The target is an enzyme of extracellular polysaccharide biosynthesis from Enterobacterales, or possibly one domain of it: MTYPHQPDHITLVITHGVQRDKLTEYEHWLEKLMADAAGFAGYQSVKILRPVHGETIYTVLVRFDNIDNLYQWIQSGQRESREKALASLLSGQEYIELRTQA

The starting binder is a nanobody (VHH): QVQLVESGGGVVQPGRSLRLSCAASGFTYVDLSEGWYRQAPGKQRELVASIGVIDGLTNYADSVKGRFTISRDNSKNTMYLQMNSLKPEDTAVYYCAKLVLKMLYIIEQYWGQGTQVTVSS

Residues are numbered sequentially along each chain, not by an antibody scheme. The site combines target helices, bearing Trp29, Tyr71, Ile74 and Arg82, with strands bearing Ile10, Ile14, Ile96 and Leu98. The nanobody's CDR3 loop covers much of this surface, while CDR1 and CDR2 meet around target Leu98.

Each step mutates the reference, meaning the best design so far. All structures and effects described here are computed, and none is measured in an experiment.

## Step 1: Y105V

Tyr105 in CDR3 lies against target Trp73, Ile74 and Gly77. With valine there, computed binding goes down sharply. The variant has no reliably modelled pose, which suggests that a short, branched side chain cannot fill the ring's place along the helix.

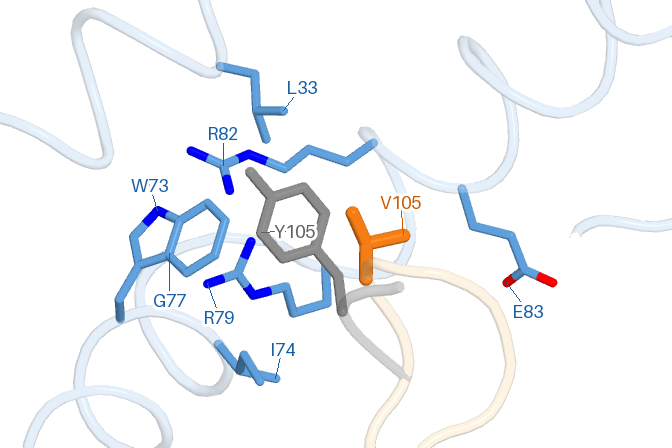
Y105V, with the old side chain in gray, the new one in orange and target residues, including Trp73, Ile74 and Gly77, in blue. Here and below, any dashes link polar atoms that lie close in one sampled model; the text follows the consensus of the predictions, so the two can differ.

## Step 2: M103T

Met103 in CDR3 rests on target Arg82. Threonine is predicted to be neutral, so the reference stays. Thr103 hydrogen-bonds to target Glu83, while binder Tyr105 trades target Trp73 and Ile74 for Trp29 and Arg79. The gains and losses may simply cancel.

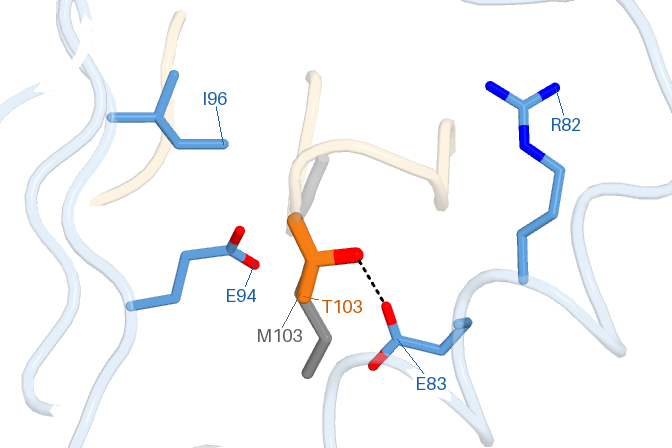
M103T beside target Arg82 and Glu83.

## Step 3: L104E

The side chain of CDR3's Leu104 touches target Ile14 and Trp29, and its backbone hydrogen-bonds to Arg82 and Glu94. Glutamate is predicted to be strongly deleterious. No dependable pose emerges, probably because a carboxylate pays heavily for leaving water to join nonpolar neighbours.

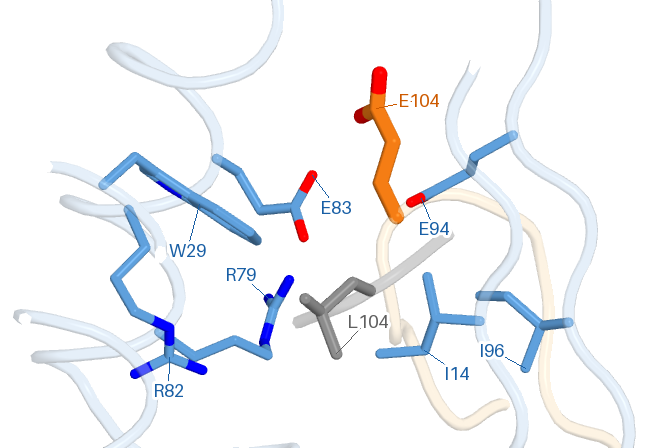
L104E with target Ile14, Trp29, Arg82 and Glu94.

## Step 4: I54L

Ile54 in CDR2 contacts target Ile10 and Leu98. Computed binding goes up with leucine, and this variant becomes the reference. Leu54 keeps both partners and adds Arg99 and Thr100. Next door, binder Asp55 gains contact with target Ile10 and Ile67, including a hydrogen bond to the Ile67 backbone. Moving the side chain's branch outward may let CDR2 settle better, outweighing losses that include the salt bridge from binder Glu108 to target Arg79.

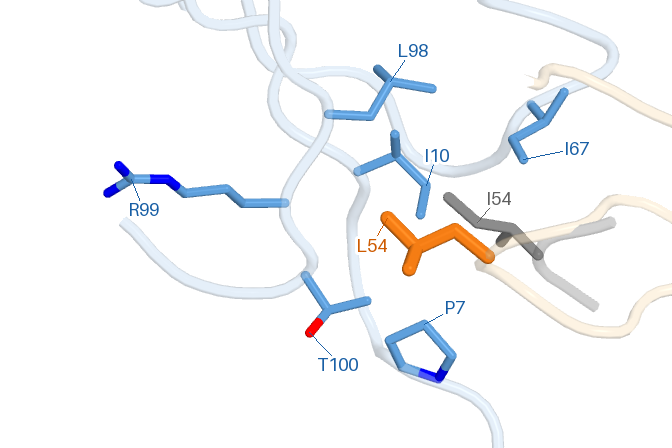
I54L among target Ile10, Leu98, Arg99 and Thr100.

## Step 5: N59D

In the reference, CDR2's Asn59 hydrogen-bonds to target Asp68. Aspartate sends computed binding far down. Asp59 holds no stable contact, and binder Asp55 and Leu57 lose interactions too. The likely cause is that a hydrogen-bond donor has become a negative charge facing another.

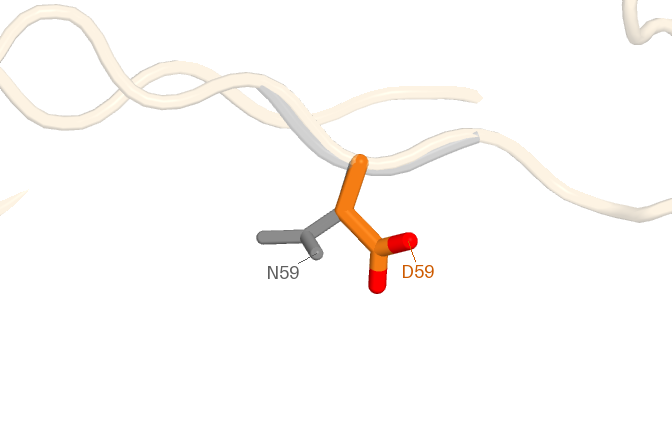
N59D, with the old binder laid onto the new pose and no target residue near enough to draw.

## Step 6: D55W

Asp55 in CDR2 sits among target Pro7, Ile10 and Ile67, hydrogen-bonded to the Ile67 backbone. The mutation is predicted to be highly deleterious. The complex can no longer be modelled with confidence; tryptophan is presumably too bulky and cannot accept that bond.

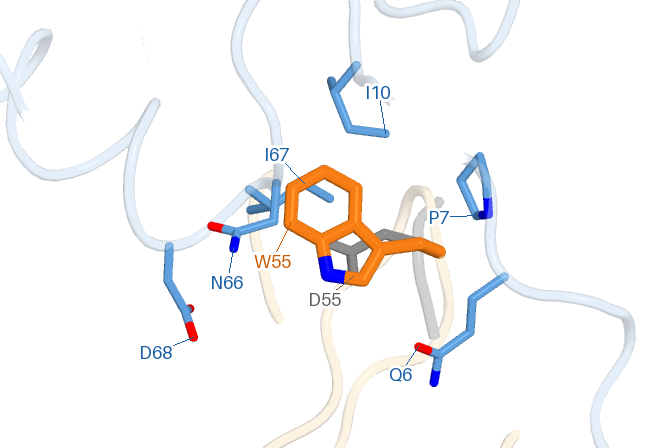
D55W laid onto the reference pose, near target Pro7, Ile10 and Ile67.

## Step 7: M103T

In the reference carrying Leu54, CDR3's Met103 only grazes target Glu94 and Ile96. Computed binding goes down with threonine. Thr103 brushes those residues and Glu83 without the hydrogen bond of step 2, and binder Asp55 loses its bond to Ile67 and lies near the like charge of target Asp68. That change in CDR2 may explain the cost, and it illustrates how a mutation's effect can depend on its background.

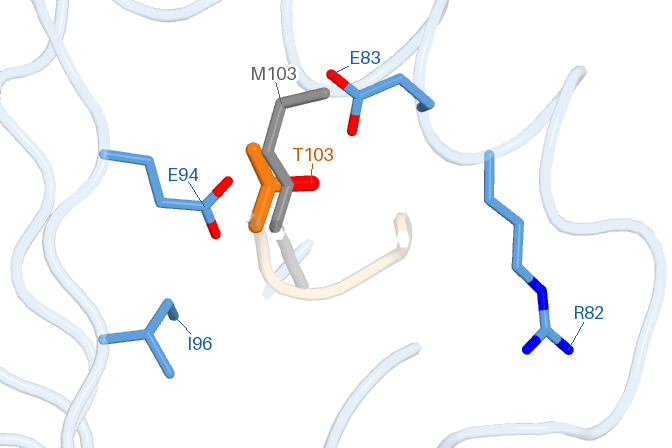
M103T near target Glu83, Glu94 and Ile96.

## Step 8: D55H

Histidine replaces binder Asp55, the hydrogen-bond partner of the target's Ile67 backbone. Computed binding drops steeply, and no trustworthy pose is found. Although smaller than tryptophan and polar, the ring seems unable to reproduce the carboxylate's fit.

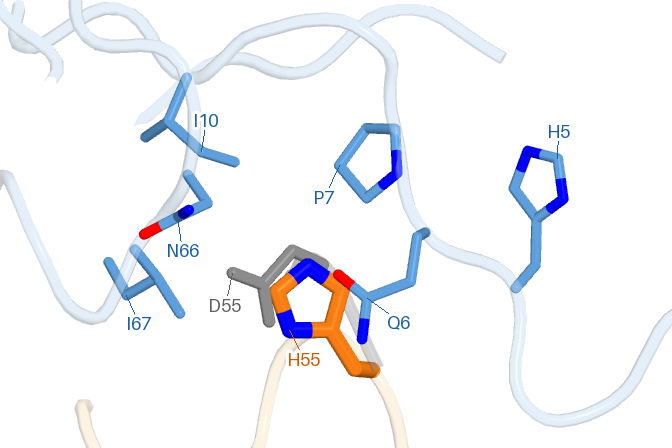
D55H with target Pro7, Ile10, Asn66 and Ile67.

## Step 9: N59R

Binder Asn59, hydrogen-bonded to target Asp68, becomes arginine. The change is predicted to be deleterious. Arg59 does form a salt bridge with Asp68, but binder Asp55 loses its hold on target Ile10 and Ile67. Complementary charge may explain why arginine costs less than aspartate, while its length may displace the loop.

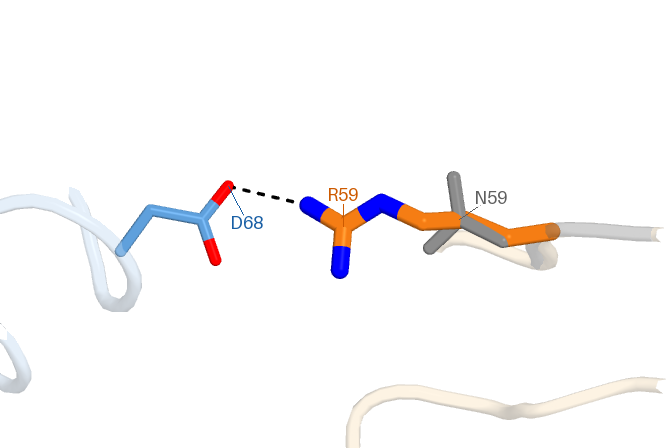
N59R and target Asp68, with the old binder laid onto the new pose.

## Step 10: I107T

Ile107 in CDR3 leans on target Tyr71, Ile74 and Gln75. Threonine is predicted to be beneficial, making I54L+I107T the reference. Thr107 retains only the Tyr71 contact, so the contacts do not explain the gain. A smaller, more polar residue may just be easier to accommodate here.

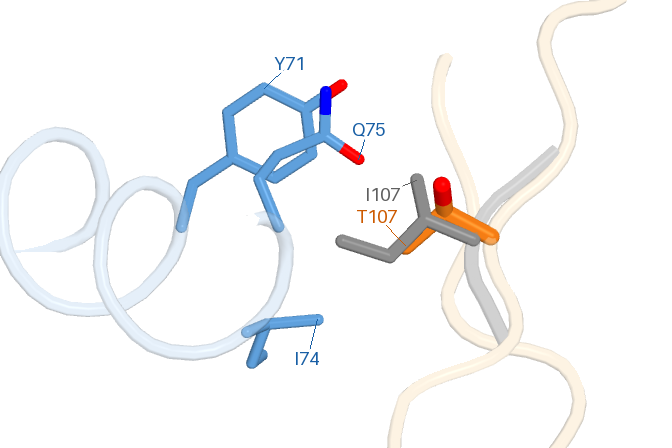
I107T against target Tyr71, Ile74 and Gln75.

## Step 11: G52I

Gly52 in CDR2 makes only glancing contact with target Ile67. With isoleucine, computed binding goes down by a wide margin. Ile52 reaches target Ile67 and Tyr71, but the pose shifts. Binder Leu32 gains contacts, while Leu54 loses target Arg99 and Asp55 loses its bond to Ile67. The added bulk apparently levers CDR2 out of position.

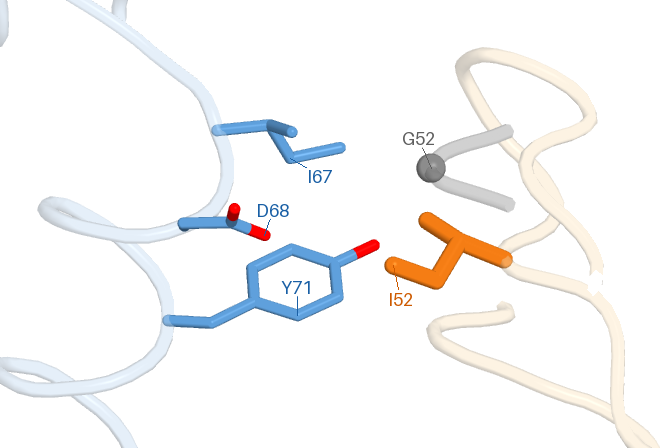
G52I beside target Ile67, Asp68 and Tyr71.

## Step 12: L104R

Binder Leu104 still nestles against target Ile14 and Trp29, with its backbone bonded to Glu94. Arginine is predicted to be severely deleterious and leaves no credible pose. Since both charges fare badly here, the position probably needs a nonpolar side chain.

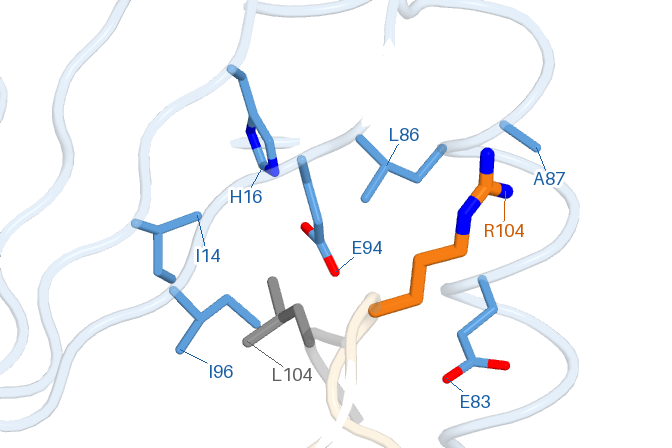
L104R among target Ile14, Glu83, Leu86 and Glu94.

## Step 13: V53S

Val53 in CDR2 scarcely reaches target Ile67. Serine takes computed binding up and joins I54L+I107T in the reference. Ser53 touches target Ile67 and Leu98 only lightly, while binder Tyr105 exchanges target Ile74 for Trp29. The serine's own contacts offer no explanation, so the benefit may be indirect.

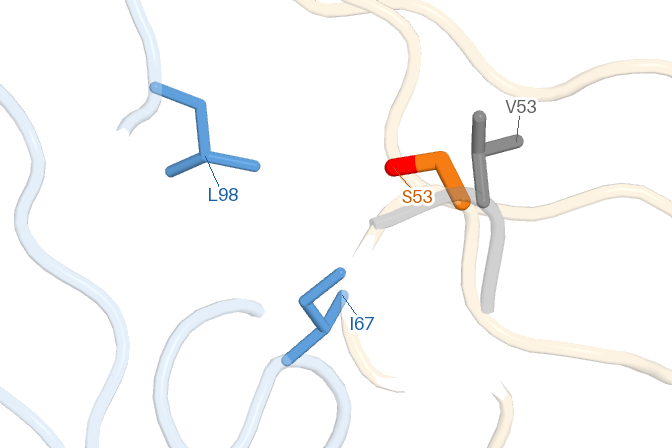
V53S near target Ile67 and Leu98.

## Step 14: V30P

Val30 in CDR1 lies on the target strand at Ile96 and Leu98. Computed binding goes down when it becomes proline. Pro30 keeps both contacts, but binder Leu101 loses target Leu12. Proline's constrained backbone may disturb how the neighbouring CDR3 sits.

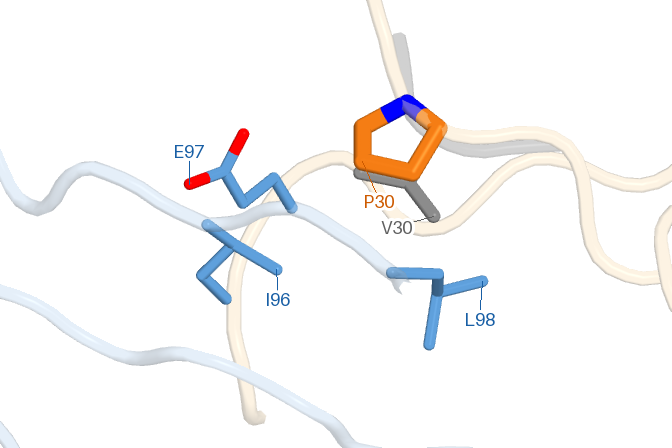
V30P along target Ile96, Glu97 and Leu98.

## Step 15: G56Y

Gly56 in CDR2 just brushes target Tyr3. Tyrosine here is predicted to be very deleterious. No convincing pose remains, perhaps because the turn beside binder Asp55 needs glycine's backbone freedom or lacks room for a ring.

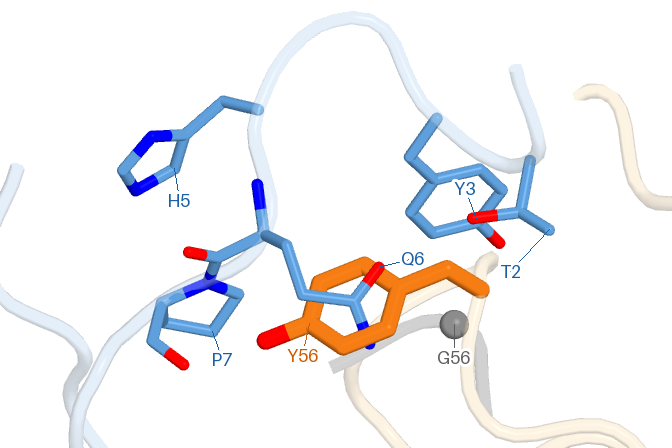
G56Y laid onto the reference pose, near target Tyr3, Gln6 and Pro7.

## Step 16: D55N

Binder Asp55, which contacts target Pro7 and Ile10 and bonds to the Ile67 backbone, is exchanged for its amide. Computed binding goes down markedly. Asn55 keeps no lasting contact, and binder Leu57 and Leu101 lose target Asn66 and Leu12, respectively. Asparagine is nearly the size of aspartate, so bulk alone cannot explain the results at this position; the carboxylate itself appears to matter.

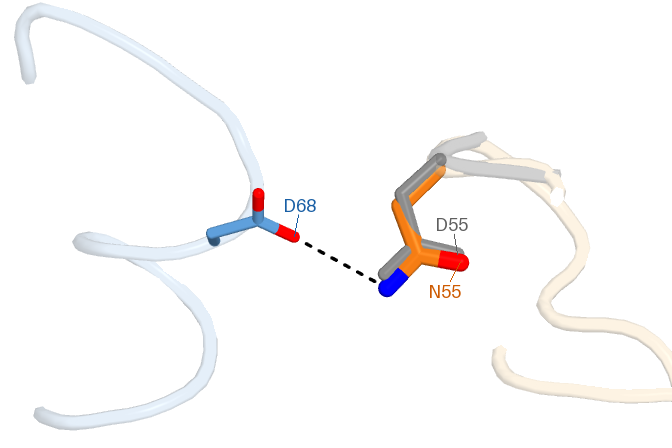
D55N and target Asp68, with the old binder laid onto the new pose.

## Step 17: L54F

Leu54 in CDR2 spans target Leu98, Arg99 and Thr100. The predicted effect of phenylalanine is strongly deleterious. Phe54 keeps Leu98 and Thr100 but loses Arg99, a small change for so large a drop. With leucine ahead of both isoleucine and phenylalanine, shape probably matters beyond hydrophobicity.

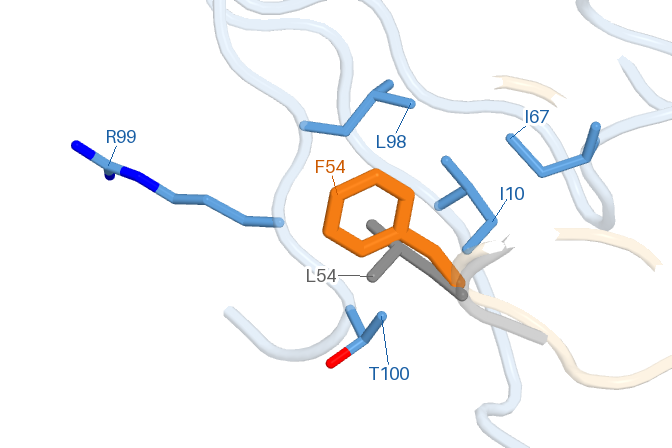
L54F with target Leu98, Arg99 and Thr100.

## The resulting design

The best design of the series is V53S+I54L+I107T, with computed binding far above that of the start: QVQLVESGGGVVQPGRSLRLSCAASGFTYVDLSEGWYRQAPGKQRELVASIGSLDGLTNYADSVKGRFTISRDNSKNTMYLQMNSLKPEDTAVYYCAKLVLKMLYITEQYWGQGTQVTVSS

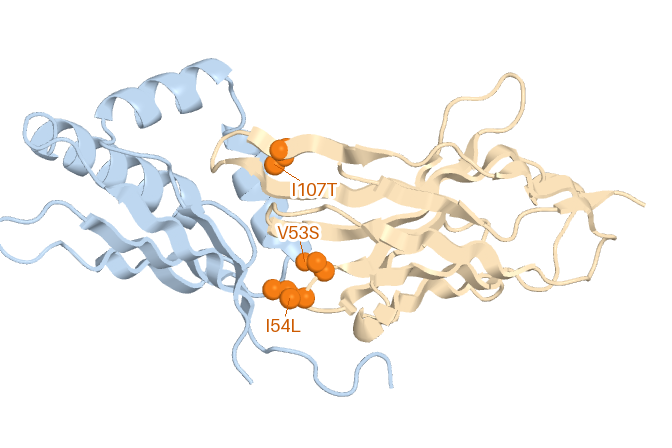
The whole final complex, with the target in pale blue, the binder in pale orange and the side chains of V53S+I54L+I107T as orange spheres.

In this confidently modelled complex, the predictions favor hydrophobic side chains on the target's strands. Binder Val30 covers Ile96 and Leu98, binder Leu54 spans Leu98 to Thr100, and binder Leu101 joins Leu12 and Ile96 to helical Ile74. Position 104 suits leucine against target Ile14 and Trp29. Position 105 suits tyrosine, which now hydrogen-bonds to target Trp29 and lies against Arg82, Glu83 and Leu86.

Around that core, the predictions favor precisely fitted polar residues: aspartate at 55 for the target's Ile67 backbone, and asparagine at 59 for its Asp68. Small polar side chains are preferred at 53 and at 107, which ends up against target Gln78.

The predictions argue against charge at 104, a small replacement for Tyr105, proline at 30, an aromatic ring at 54 and bulk at Gly52 or Gly56. They also disfavor replacing or dislodging binder Asp55, even in exchange for a new salt bridge or extra packing elsewhere.